Q: What are the target and the starting design?

A: The target is a thioesterase from Hyphomicrobiales, possibly a single domain of it: MSKAEKIVRGDSGTQKMIGYVIHIFADRVEARLEIEDKHLNRRGYLHGGITALLIDSSCGYASSRSLSEDVSQPVVTLNIETAYLAPGQGKRVTAVARARPAGRSIVFCQAEITSDDGTLIATGNGVFKAVHGHIEK

The starting design is an 88-residue minibinder: SKREKELEELMQDILQMRAELLEIYKEAKAKGMSKESLSDILHVAKILGRLYEKVKANRNVNVDALRYLVGLFREVVEEFREQAAAYN

All structures and effects described here are computer predictions, not measurements.

Q: How does the binder sit?

A: Its second and third helices lie across target strands and a neighboring loop. Binder H43, I47, L72, F73, V76 and F80 cover a largely hydrophobic patch that includes target L78, I106, F108 and V127. Around it, binder E36 and D40 pair with target R100, R50 with target E81, E75 with target K129, and E82 with target R104. Binder E79 and Q83 hydrogen-bond to the loop. Each candidate is compared with the parent, the best design so far.

Q: What do the binder mutations E36D, V44I, L72I and E79Q do?

A: They are predicted to be strongly deleterious, leaving no reliable pose. E36D shortens the partner of target R100, and E79Q removes the charge that meets target R104 and S105. Either could matter, as could the reshaped hydrophobic side chains.

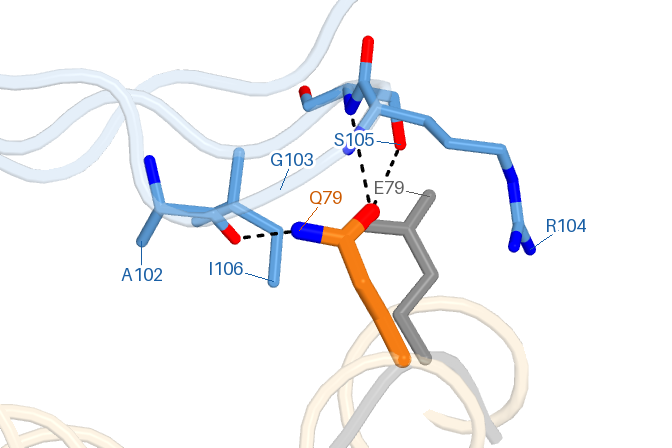
E79Q near target R104 and S105, with the old side chain gray, the new one orange and target residues blue. Throughout, dashed lines are the polar contacts of just the one model drawn; the description keeps to bonds found in a majority of the models.

Q: What about R50Q, E75L, F80Y and E82Q?

A: This candidate is also predicted to be strongly deleterious. The salt bridges to target E81, K129 and R104 disappear, and binder Y80 keeps target I106 but loses F108. Stripping charge from the rim plausibly contributes.

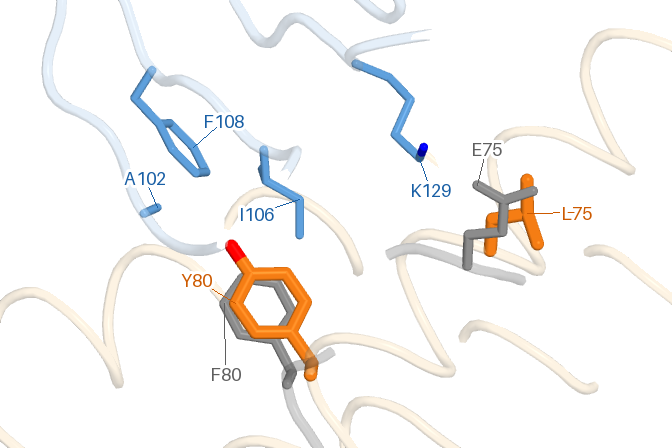
F80Y and E75L beside target I106, F108 and K129.

Q: And L72F with Q83I?

A: The pair is predicted to be neutral, so the parent stays. Binder F72 keeps the leucine's contacts and also reaches target V76, while I83 cannot form the glutamine's hydrogen bond to the backbone of target A102. A gain may offset a loss, or neither may matter much.

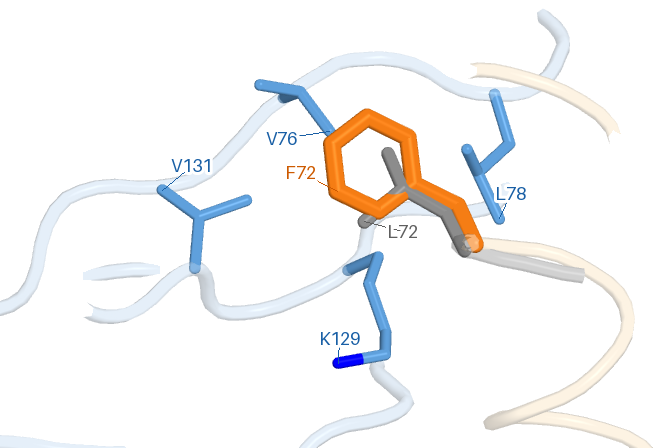
L72F among target V76, L78, K129 and V131.

Q: How do D40G, I47K, R50K and F73W fare?

A: Together they are predicted to be deleterious. Binder K47 gains hydrogen bonds to target N79 and N125 and joins K50 in pairing with target E81, while W73 spreads onto target N79 and V127. However, glycine at 40 gives up the salt bridge to target R100 and may weaken the helix, which could outweigh those additions.

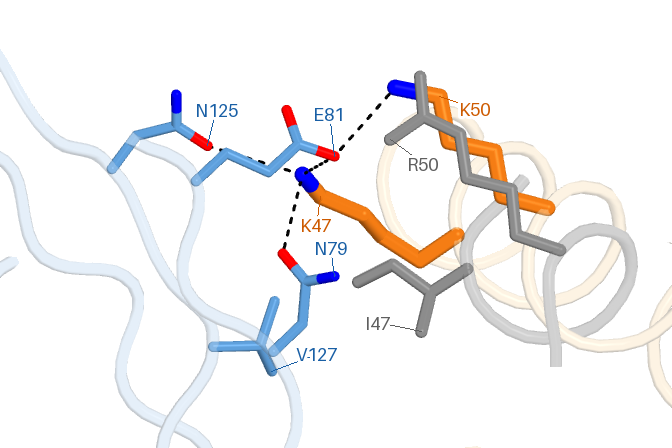
I47K and R50K near target N79, E81, N125 and V127.

Q: What happens with L69A, E75Y, F80M and E82W?

A: The effect is predicted to be strongly deleterious, and the binder cannot be placed with confidence. Aromatics replace the acids that pair with target K129 and R104, and the ring against target I106 and F108 is gone. Their separate costs are unknown.

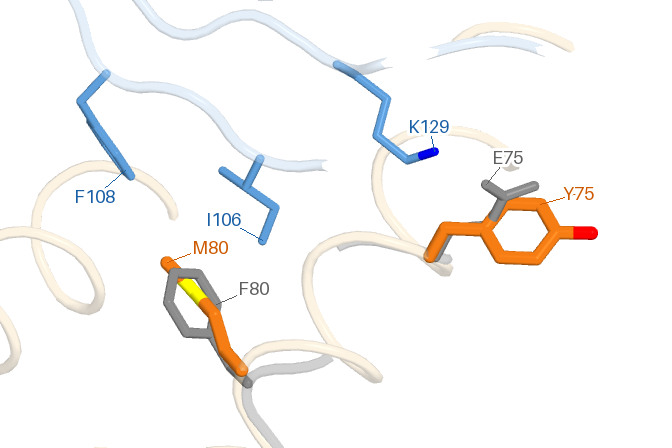
F80M and E75Y by target I106, F108 and K129.

Q: And D40S, I47P, F73L and V76L?

A: These too are predicted to be strongly deleterious, with no dependable binding mode. Serine cannot form the salt bridge to target R100, and proline probably distorts the second helix where it meets target N79 and V127. That makes the two leucines hard to judge.

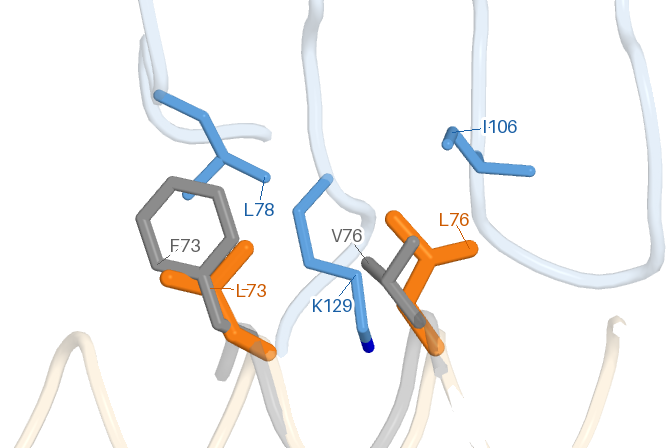
V76L and F73L, overlaid on the parent's pose, near target L78, I106 and K129.

Q: What comes of I47L with E75D?

A: The combination is predicted to be neutral and is not kept. Binder L47 still rests on target N79 and V127, the shorter D75 still pairs with target K129, and binder H43 now reaches V127. Both mutations preserve the original chemistry, which fits the result.

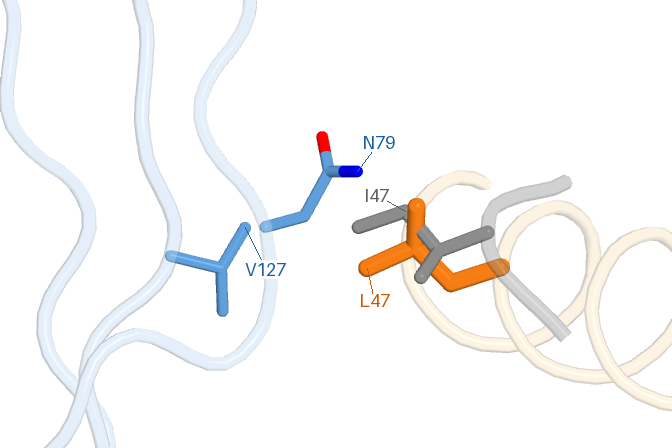
I47L beside target N79 and V127.

Q: How about I47S, Y68I, V76F and Q83F?

A: That set is predicted to be strongly deleterious. Binder S47 hydrogen-bonds to target N79 but leaves V127, I68 makes no lasting contact, and F83 loses the bond to target A102. Binder F76 spreads across target L78, I106, F108 and V127, yet packing on target K129 is lost from binder positions 72, 75 and 76. The large ring may displace its neighbors.

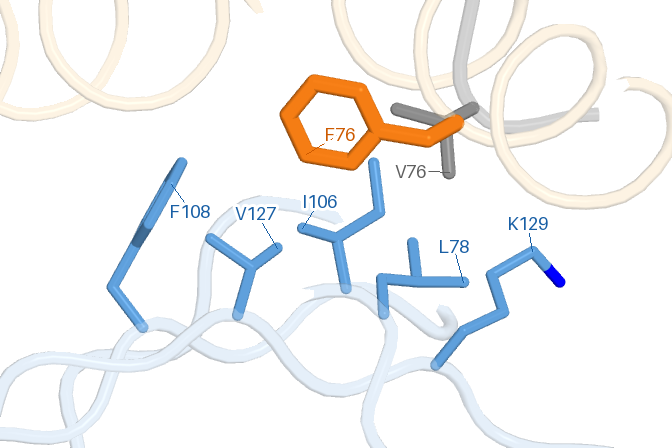
V76F among target L78, I106, F108, V127 and K129.

Q: What do F73V and E79R do?

A: They are predicted to be strongly deleterious, and no trustworthy pose emerges. Valine offers target L78 less surface. Arginine at 79 brings positive charge toward target R104 and cannot accept the backbone hydrogen bonds that glutamate does, a likely mismatch.

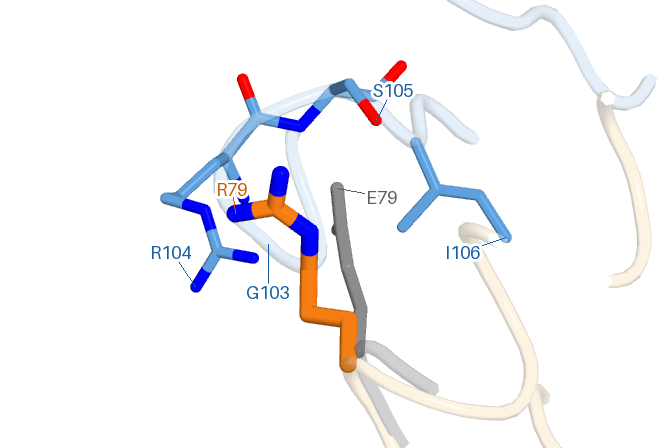
E79R, overlaid on the parent's pose, near target R104 and S105.

Q: And E36Q with I47L?

A: This pair is predicted to be beneficial and becomes the parent. Binder Q36 stays against target R100 without the salt bridge, L47 keeps target N79 and V127, and binder H43 gains V127. Binder D40 may supply enough charge for R100, but the contacts do not clearly explain the improvement, and neither mutation appears alone.

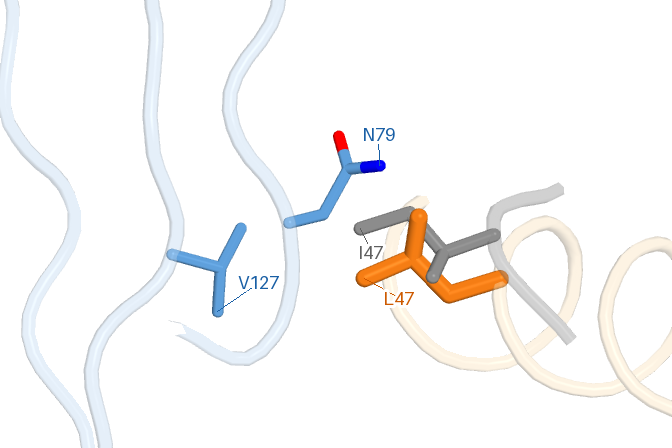
I47L against target N79 and V127.

Q: From this parent, what about Q36W, D40L, V44M and E79W?

A: The candidate is predicted to be strongly deleterious, with its placement uncertain. It removes the remaining acid paired with target R100 and the one bonded to target R104 and S105. Bulky hydrophobic groups are probably poor substitutes at these polar sites.

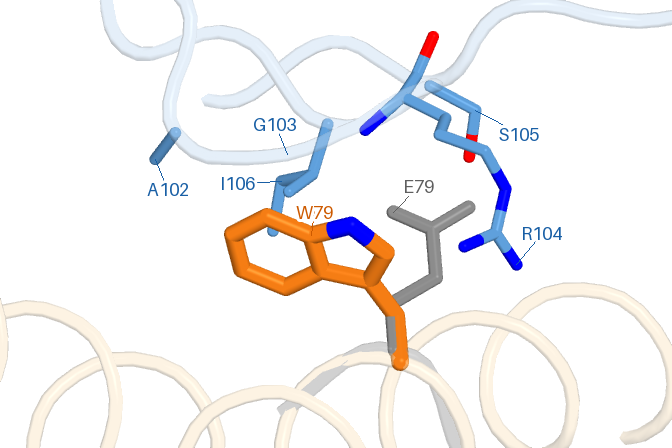
E79W, overlaid on the parent's pose, near target G103, R104 and S105.

Q: How do K29R and F80L fare?

A: They are predicted to be deleterious. Binder position 29, on the first helix, has no persistent target contact either way. Binder F80 lies against target I106 and the smaller leucine loses that contact, making it the likelier cause, though it is not isolated.

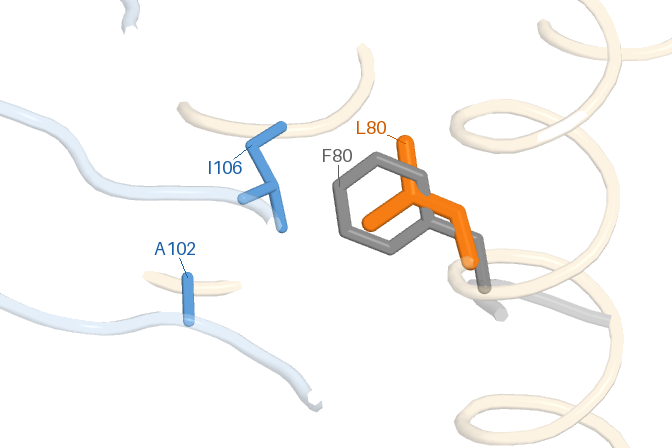
F80L near target A102 and I106.

Q: What about V76A and E79Q?

A: The prediction is strongly deleterious. Binder A76 only grazes target I106 and K129. Binder Q79 still bonds to target S105 but swaps the backbone of R104 for that of A102. Thinner packing and lost charge could both contribute, despite binder F80 picking up target F108.

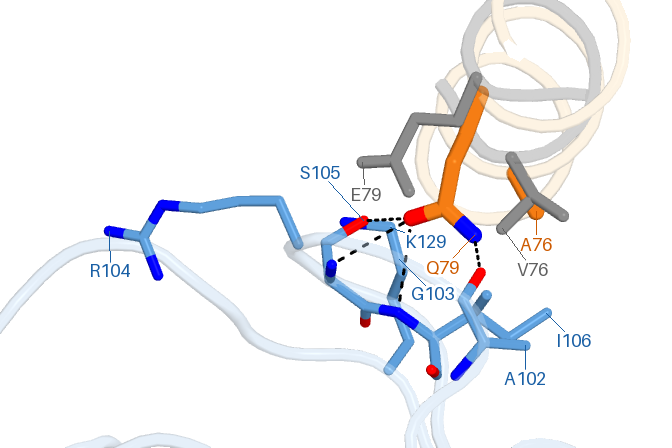
E79Q and V76A near target A102, R104, S105, I106 and K129.

Q: And Q36Y, D40L, H43Y and Y68I?

A: These are predicted to be strongly deleterious, without a convincing pose. Target R100 again loses its acidic partner, and tyrosine at binder position 43 may crowd target F108 and V127, where the histidine sits.

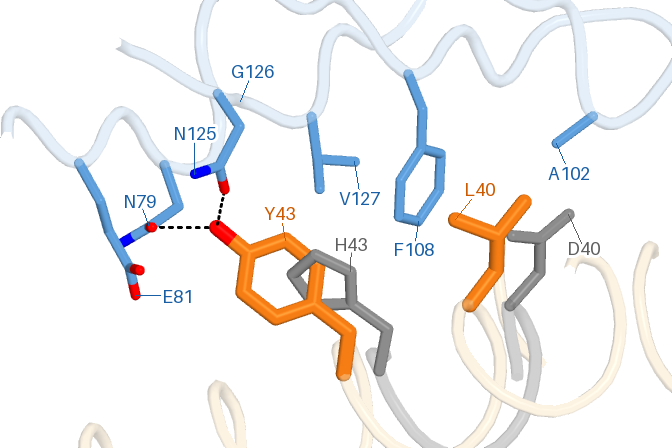
H43Y and D40L near target N79, E81, F108 and V127.

Q: What happens with K29R, H43T, R50K and V76M?

A: The set is predicted to be beneficial, and all four carry forward. Binder M76 keeps target I106 and K129 and extends to L78, perhaps because a flexible hydrophobic chain fills this space well. Binder T43 retains target F108 but releases V127, K50 preserves the salt bridge to target E81, and R29 stays clear of the target. Binder E79 also gains target I106. No one mutation can be credited.

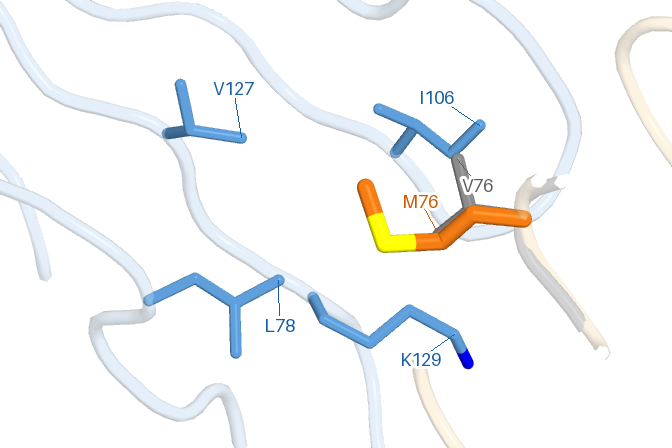
V76M among target L78, I106, V127 and K129.

Q: On that parent, what do L47K, L69R, L72F and E75S do?

A: They are predicted to be strongly deleterious. Binder K47 bonds to target N79 and pairs with E81, while R69 only brushes target L78. Binder S75 reduces the salt bridge with target K129 to a hydrogen bond, F72 shifts from K129 toward target V76 and L78, and binder F73 loses L78. A looser hold around K129 may be responsible.

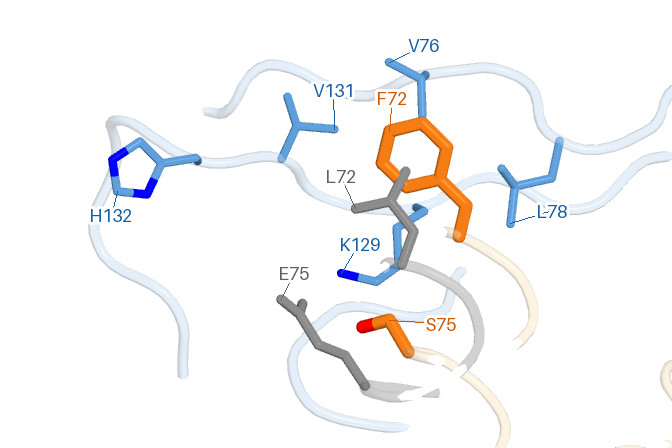
L72F and E75S near target V76, L78, K129 and V131.

Q: How about L69F, L72P, E75N and M76A?

A: This candidate is predicted to be strongly deleterious, with no reliable arrangement. Proline probably disrupts the third helix, asparagine removes the charge facing target K129, and alanine has little with which to cover target L78 and I106.

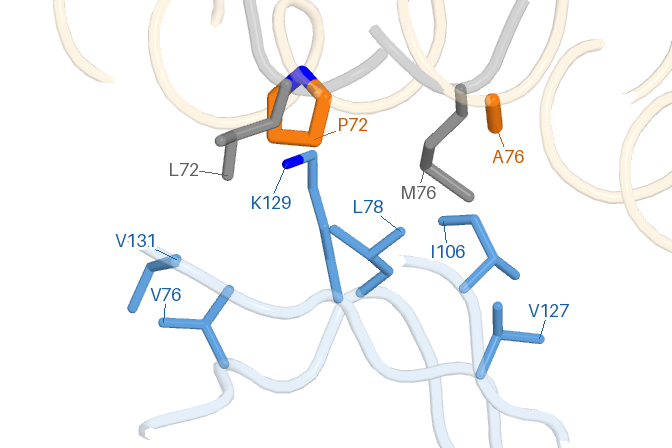
L72P and M76A near target L78, I106, K129 and V131.

Q: And L47V with E79M?

A: The pair is predicted to be strongly deleterious, and the pose becomes uncertain. Valine has less reach toward target N79 and V127, and methionine cannot reproduce glutamate's hydrogen bonds to target R104 and S105.

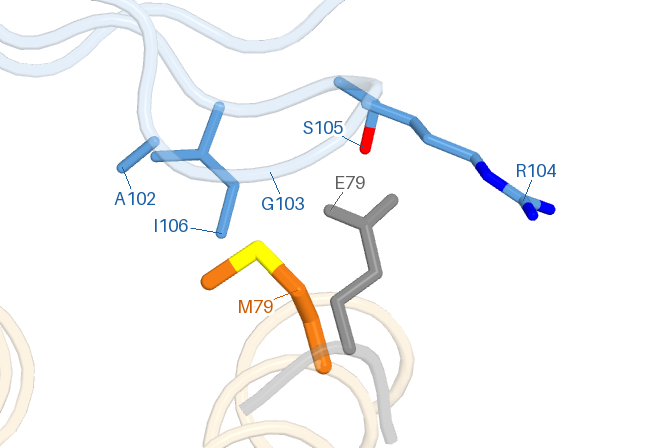
E79M near target R104, S105 and I106.

Q: Which design is best overall?

A: The one carrying K29R, E36Q, H43T, I47L, R50K and V76M. It has a confidently modelled interface and is predicted to be far better than the start.

Its sequence is: SKREKELEELMQDILQMRAELLEIYKEARAKGMSKQSLSDILTVAKLLGKLYEKVKANRNVNVDALRYLVGLFREMVEEFREQAAAYN

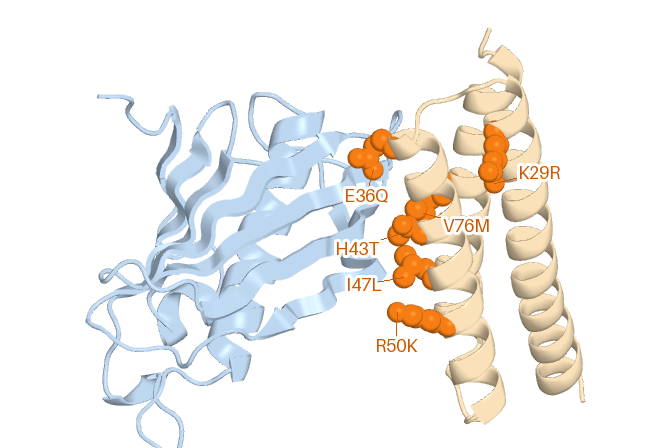
The final complex, with the target pale blue, the binder pale orange and side chains that differ from the start as orange spheres.

Q: What does this target want from a binder?

A: The predictions favor a hydrophobic center with matching charges around it. In the center, that means binder leucine at 47 on target N79 and V127, methionine at 76 across target L78, I106 and K129, and phenylalanines at 73 and 80 on target L78 and I106 respectively. Binder position 72 takes a sizable hydrophobic residue by target V131, and threonine suffices at 43 against target F108.

Around the edge, they favor binder acids at 40, 75 and 82 for target R100, K129 and R104, and a basic residue at 50 for target E81. Binder position 36 can be uncharged. Glutamate at binder position 79 suits the backbone of target R104 and S105, and every candidate replacing it is predicted to be strongly deleterious, though always alongside other mutations.

The predictions argue against prolines in the interface helices, alanine at binder position 76, and bulky hydrophobic groups in place of the rim acids. They also suggest that new contacts are a poor bargain when the existing packing and charge pairs are given up for them.